# A minibinder for the single-stranded DNA-binding protein of Rothia

Our target is the single-stranded DNA-binding protein from Rothia: MTLAPIAGFIGTDIQMQDTETSTVARFRVGSTDRYRNAQGDWVERETFWVTCQAWGSLARRIHREVKKGDGVLLLGRWEQSNYEQDGQRKSARFVTVEHIGLDMAIPDRTERQAAPPTQPPAQQEAAPAANAEVENPL

We start from this minibinder: SEEERLLEEDVHFFGKVNRKEIKRSGGKITPRIKRKLMRFIKNMGLDFSEKEIIEAFERYLKSQ

In silico complex, binder last:
């Protein structure tokens, strides 16, 4: 089976719980598409949120090493859990993570401390352009 | 709404992961389960009232 690639940032705390037989981590990854329009400007689309789960030693490593706000690249399997509620069929979709790493294309959170993170990125719409203005490459 | 959908999904996950503890308490919402549930939902980035979260979890329990 082919693993699905997800690129984005960690938008929640890493929730880790032990089960009787294993350990699970659950979190959300936000992926924001950007494209260059005909004028050469970057335009952002609305953030797409992906619920992710990891198991076992991978879950423990993620909980230890990855923090809210980190940029990540992951490979996982889309899963669908079907259930009924109030006589209606419903489904939940999430990714079971098999591989994950910090995305070197995204500055780590200590490099971004010039504008400290406060809320999930969907609630912090002003930051990217302001960061470019406060940066002094010289 | 998207937030309500995420709440239901997180509640289903919570119920599945904590199934053994819930069975031990006779399928009831003990103070310990409630505290775990409230903290879990908050840390998943959702902003719902206690009443709304408990109602969602009760719907999950009924469907089991």

Every structure and every statement about binding here comes from prediction, with nothing measured.

## Around the target's Gln17

If we introduce Lys36→Arg in the binder's second helix, what we see is tighter predicted binding. The lysine has no lasting contact with the target, while the arginine hydrogen-bonds to the target's Gln17. Its longer reach and broad guanidinium group probably make that amide easier to meet. We keep the change, and this design becomes the parent sequence, our best so far and the basis for the next change.

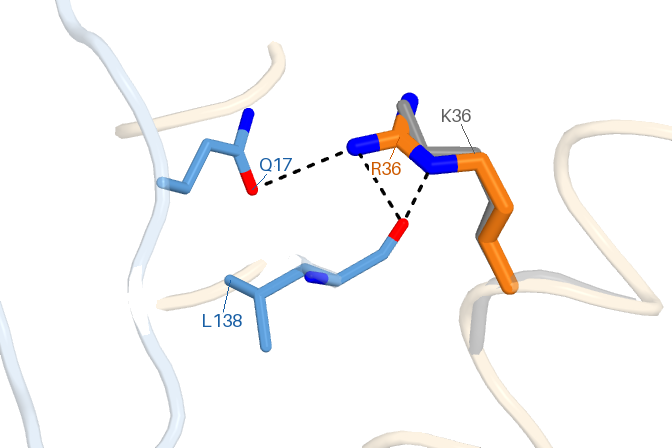
Lys36→Arg near the target's Gln17 and Leu138, with the old binder laid onto the new pose, the old side chain gray, the new one orange and target residues blue. The close-ups each come from a single predicted structure, whose polar contacts are dashed; the text follows the consensus of the predictions, so the two can differ.

With Phe14→Leu in place in the first helix, the binder is predicted to underperform the parent sequence. The phenylalanine rests against Leu138 at the target's very end, whereas leucine only grazes the target's Gln17. The binder's Phe13 gains contact with Gln17, but its Asn18 loses a hydrogen bond there. The larger ring may help position its neighbors, and we keep it.

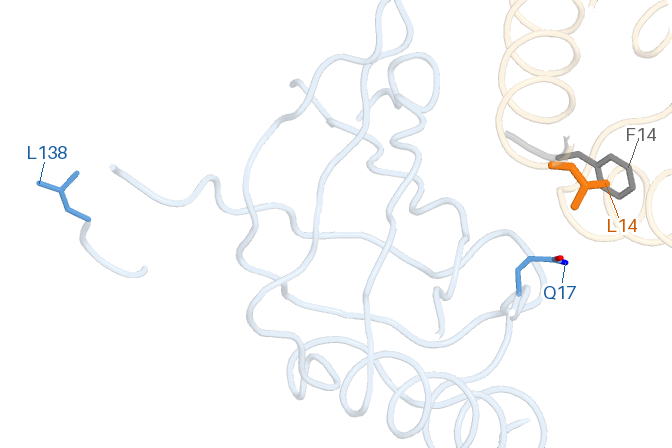
Phe14→Leu beside the target's Gln17 and Leu138.

## The first helix and the target's strands

So, the Leu6→Phe variant versus the parent sequence: the variant is predicted to bind tighter. Leucine, early in the first helix, lies against the target's Arg28. Phenylalanine keeps that contact and reaches Trp49 too, while the binder's Glu8 settles against the target's Lys90. A flat aromatic face plausibly suits both an arginine and a tryptophan, and Phe6 joins the parent sequence.

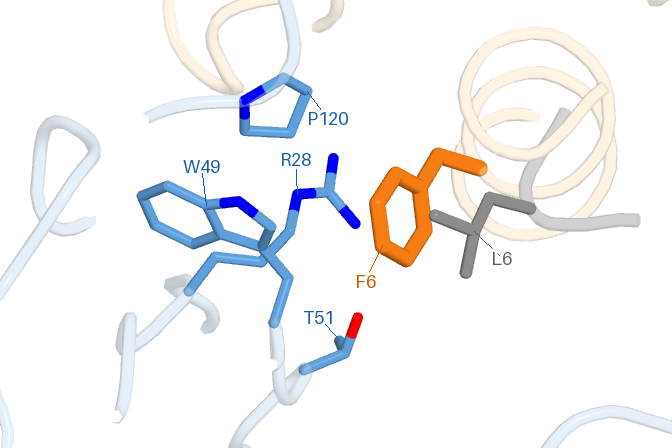
Leu6→Phe with the target's Arg28, Trp49, Thr51 and Pro120.

Honestly, the His12→Tyr mutant looks like a wash in the prediction. Either ring sits against the target's Tyr83, so the larger one finds no new partner, and the binder's Glu8 loses its packing against the target's Lys90. We stay with histidine.

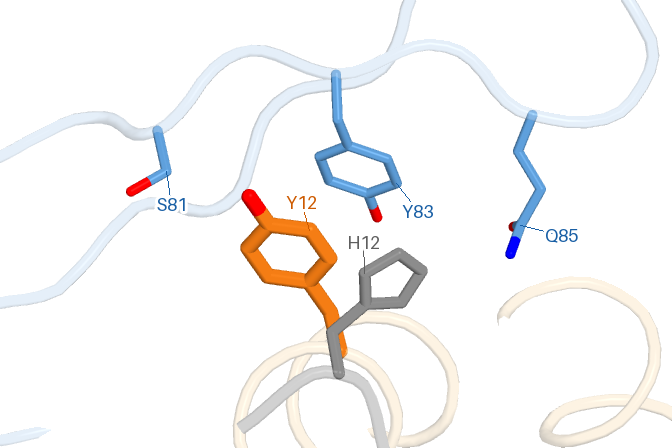
His12→Tyr near the target's Ser81, Tyr83 and Gln85.

If we introduce Glu3→Gln and Phe13→Ser together, we get much looser predicted binding. Position 3 makes no steady contact either way. Phe13, though, spans the target's Val24, Arg26 and Gln53, and serine holds on to Arg26 alone, albeit with a hydrogen bond. The binder shifts, its Asp10 loses the salt bridge to Arg26, and its Glu8 stops packing against the target's Lys90. The missing ring is the likelier cause, though this pair cannot establish that. Neither change is kept.

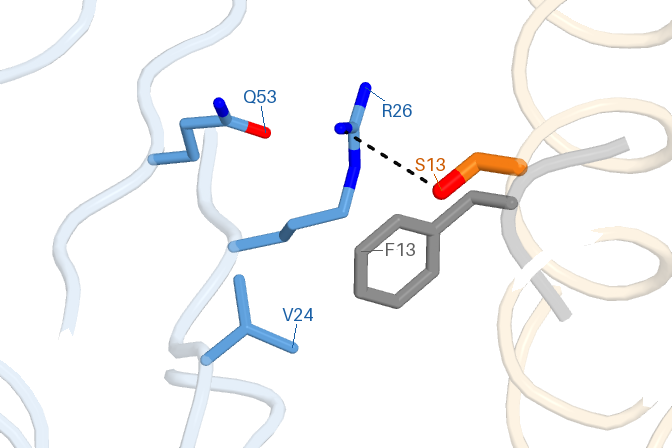
Phe13→Ser with the target's Val24, Arg26 and Gln53.

With Phe13→Asp alone, the binder is expected to fall far short of the parent sequence. You might imagine a carboxylate pairing with the target's Arg26, but the complex no longer has a reliable predicted arrangement, so we cannot read new contacts. Together with the serine result, this suggests that a small polar group cannot replace a ring covering this patch. Phe13 stays.

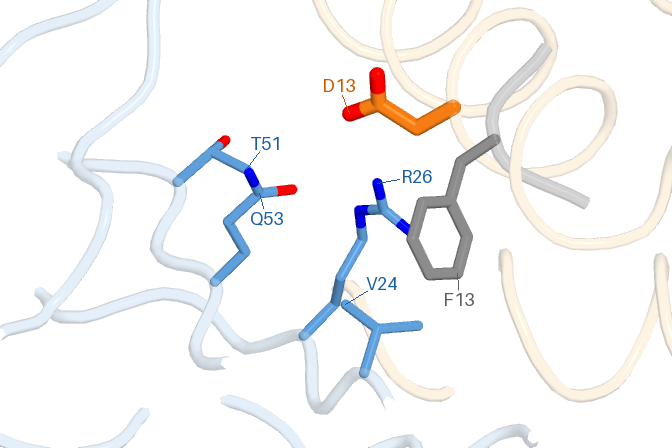
Phe13→Asp with the target's Val24, Arg26, Thr51 and Gln53.

## The second helix and the loop beyond it

So, the Arg39→Lys variant versus the parent sequence: they are predicted to bind about the same. Neither side chain engages the target consistently from this spot on the second helix, and the positive charge is conserved. We leave the arginine in place.

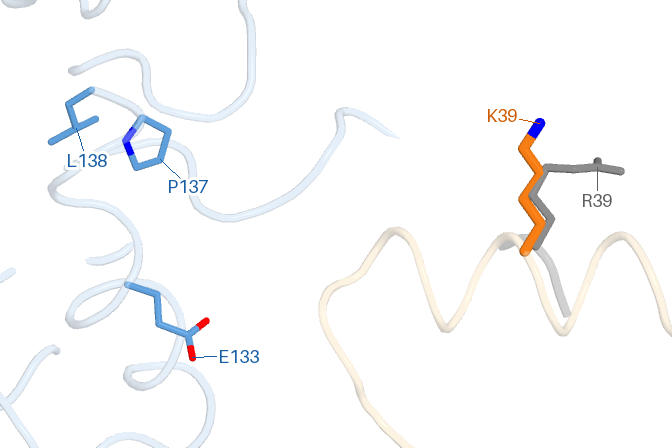
Arg39→Lys near the target's Glu133, Pro137 and Leu138.

The Met44→Gln mutant looks like a large step backward in the prediction. Methionine, at the end of the second helix, nestles among the target's Gln15, Arg26, Phe27 and Arg28, with a backbone hydrogen bond to Arg28. Glutamine merely brushes that area, the binder moves, and its Glu8 again loses packing against the target's Lys90. The side chains are similar in length, so the site probably needs methionine's flexible, nonpolar character. We retain Met44.

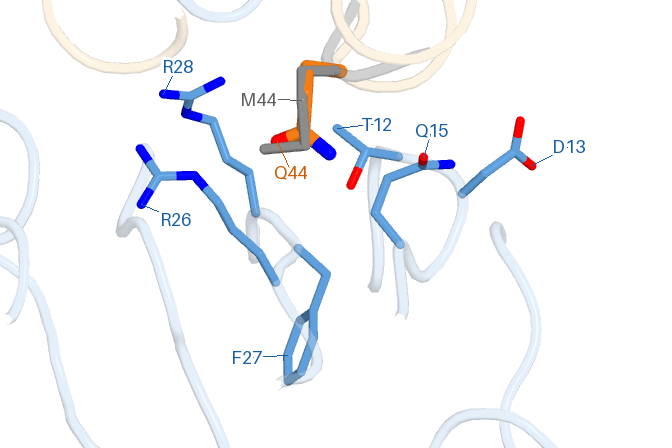
Met44→Gln among the target's Thr12, Asp13, Gln15, Arg26, Phe27 and Arg28.

If we introduce Gly45→Leu in the following loop, predicted binding loosens. Glycine hardly meets the target's Thr12, while leucine packs against both Thr12 and Lys68, and the binder's Glu8 gains contact with the target's Gln85. But the binder's Met44 loses its backbone hydrogen bond to the target's Arg28. Glycine may allow a turn that positions Met44, which seems to matter more than added packing. Gly45 remains.

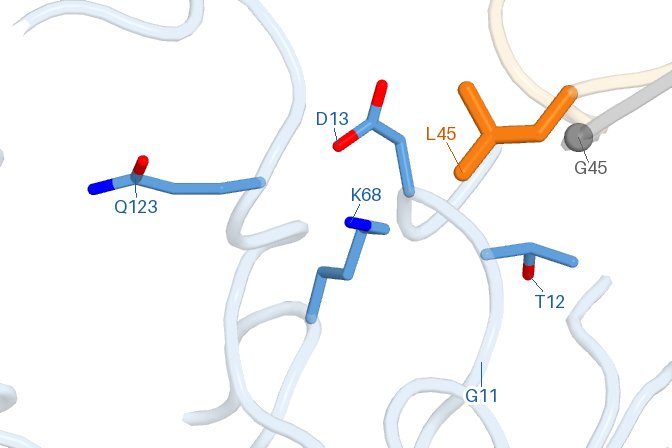
Gly45→Leu near the target's Gly11, Thr12, Asp13, Lys68 and Gln123.

## The target's Arg26 and its neighbors

With Asp10→Glu and Lys20→Met in the first helix, the binder is predicted to trail the parent sequence by a wide margin. Aspartate forms salt bridges with the target's Arg26 and Arg28, but the longer glutamate keeps only Arg26. Methionine still touches the target's Glu20, without lysine's salt bridge. Although the binder's Val17 picks up the target's Val24, its Phe6 loses Trp49 and its Phe13 loses Gln53. Either disrupted charge pair could be responsible, and we discard both changes.

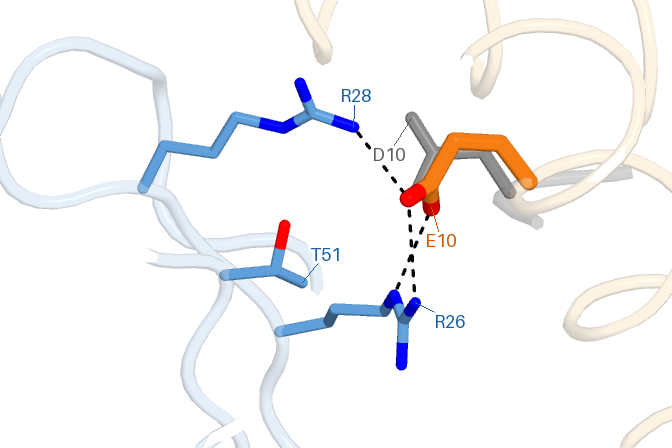
Asp10→Glu with the target's Arg26, Arg28 and Thr51.

So, the variant with Phe13→Tyr and Asn43→Gly versus the parent sequence: the variant is predicted to bind tighter. Tyrosine covers the target's Val24, Arg26 and Gln53, just as phenylalanine does. In the second helix, glycine keeps the backbone-to-backbone hydrogen bond with the target's Asp13 but gives up asparagine's packing on Gln15. The binder's Phe40 now makes a backbone hydrogen bond to that Gln15. Perhaps glycine lets the helix sit closer, but we cannot divide the credit. Both changes enter the parent sequence.

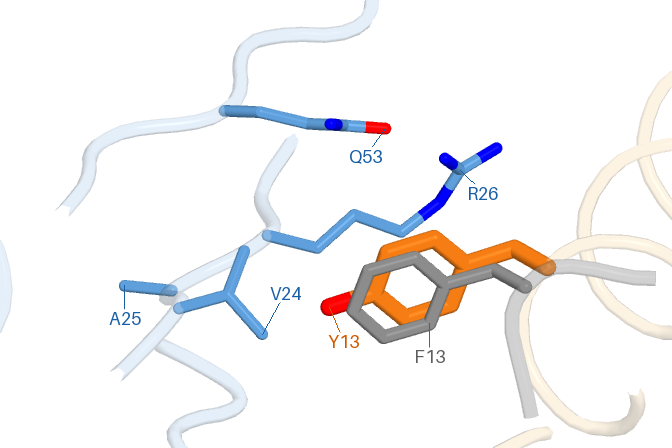
Phe13→Tyr with the target's Val24, Ala25, Arg26 and Gln53.

## Along the target's Asp13, Gln15 and Gln17

Honestly, the mutant with Val17→Asn and Gly43→Asn looks like a major step backward in the prediction. In the first helix, position 17 trades packing on the target's Gln17 for a backbone hydrogen bond. Asn43 keeps its backbone bond and packs against the target's Asp13 and Gln15. Meanwhile, the binder's Arg36 loses its bond to Gln17, Lys20 stops packing against the target's Glu20, and Glu8 switches its hydrogen bond from the target's Tyr83 to Gln85. Because Val17 changes too, this does not isolate glycine's contribution. We keep neither change.

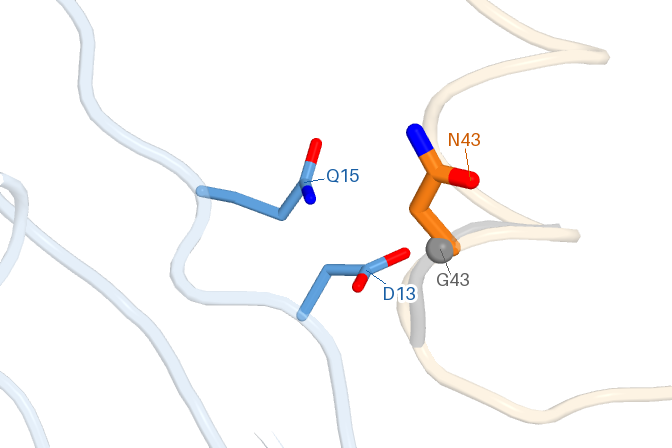
Gly43→Asn beside the target's Asp13 and Gln15.

If we introduce Asn18→Tyr in the first helix, predicted binding holds about steady. A hydrogen bond to the target's Gln17 gives way to ring packing. The binder's Tyr13 now bonds to and packs against Gln17, and its His12 bonds to the target's Gln85, but its Arg36 lets go of Gln17. Gains and losses seem to cancel, and Asn18 stays.

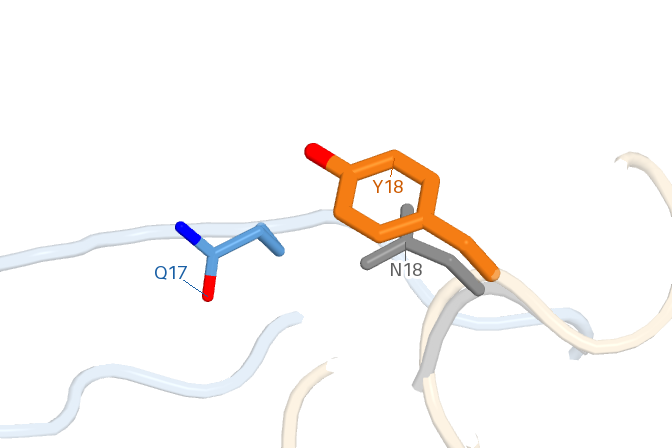
Asn18→Tyr beside the target's Gln17.

With Tyr13→His in place, the binder is expected to roughly match the parent sequence. Histidine still lies against the target's Val24 and Arg26, and it hydrogen-bonds to Arg26 and Gln53, although the binder's Phe40 loses contact with Arg26. So polarity seems acceptable here when it comes on a flat ring, which serine and aspartate lack. We continue with tyrosine.

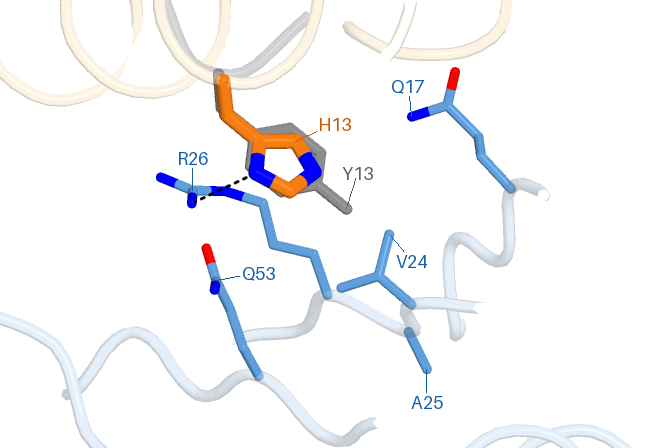
Tyr13→His with the target's Gln17, Val24, Ala25, Arg26 and Gln53.

So, the variant with Asn18→Phe and Lys20→Ala versus the parent sequence: the variant is predicted to bind far more weakly. Phenylalanine packs against the target's Gln17 in place of a hydrogen bond, and alanine loses both the packing and the salt bridge with the target's Glu20. The binder shifts, separating its Glu8, Tyr13 and Val17 from their bond or packing with the target's Tyr83, Val24 and Gln17, respectively. Since tyrosine is tolerated at 18, suspicion falls on losing Lys20, though that change is never tested alone. Both changes are dropped.

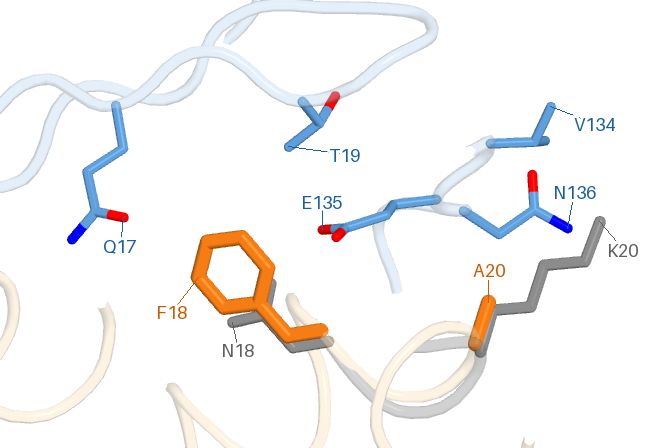
Asn18→Phe and Lys20→Ala near the target's Gln17, Thr19, Val134, Glu135 and Asn136, with the old binder laid onto the new pose.

The mutant with Phe40→Ala and Arg59→Asn looks like a step backward in the prediction. In the second helix, Phe40 packs against the target's Gln15 and Arg26 and bonds to Gln15 through the backbone, while alanine scarcely reaches Gln15. In the third helix, Arg59 only skims the target's Gln85 and Asp86. Asn59 makes a backbone hydrogen bond to Gln85, and the binder's His12 and Ser63 bond there too. Yet its Tyr13 loses the target's Val24 and Gln53, and its Arg36 loses Gln17. Removing the ring probably costs more than the new bonds repay, and we keep neither change.

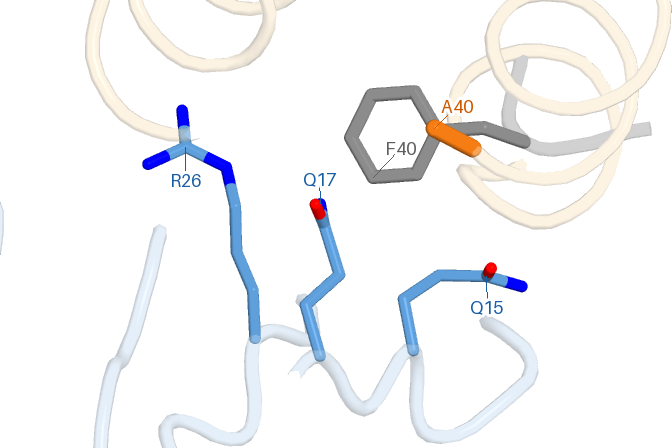
Phe40→Ala with the target's Gln15, Gln17 and Arg26.

## The whole interface

Our best design carries Leu6→Phe, Phe13→Tyr, Lys36→Arg and Asn43→Gly. It has a confidently modelled interface and is predicted to bind far better than the starting design.

Here is its sequence: SEEERFLEEDVHYFGKVNRKEIKRSGGKITPRIKRRLMRFIKGMGLDFSEKEIIEAFERYLKSQ

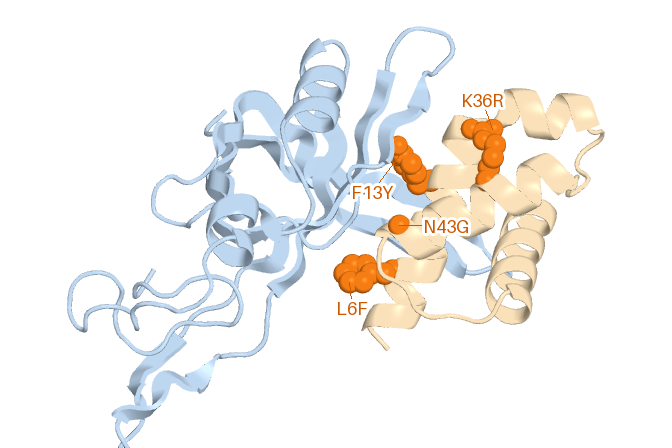
The final complex, with the target pale blue, the binder pale orange and side chains that differ from the start as orange spheres.

So what does this target want? The predictions favor rings and nonpolar side chains gathered around its Arg26 and Arg28. On the binder, that means phenylalanine at 6 to reach the target's Trp49, a ring at 13, methionine at 44 and probably phenylalanine at 40. They also favor arginine at 36 for the target's Gln17 and phenylalanine at 14.

From paired changes, and so less certainly, they favor the binder's Asp10 between the two arginines, Lys20 opposite the target's Glu20, Val17 against the target's Gln17, and glycine at 43. Binder positions 12, 18 and 39 tolerate the single changes tried, without predicted gain.

They argue against small polar residues at 13, glutamine at 44 and bulk in place of Gly45. In these models, an added contact is seldom worth having if it disturbs the ones already holding the binder in place.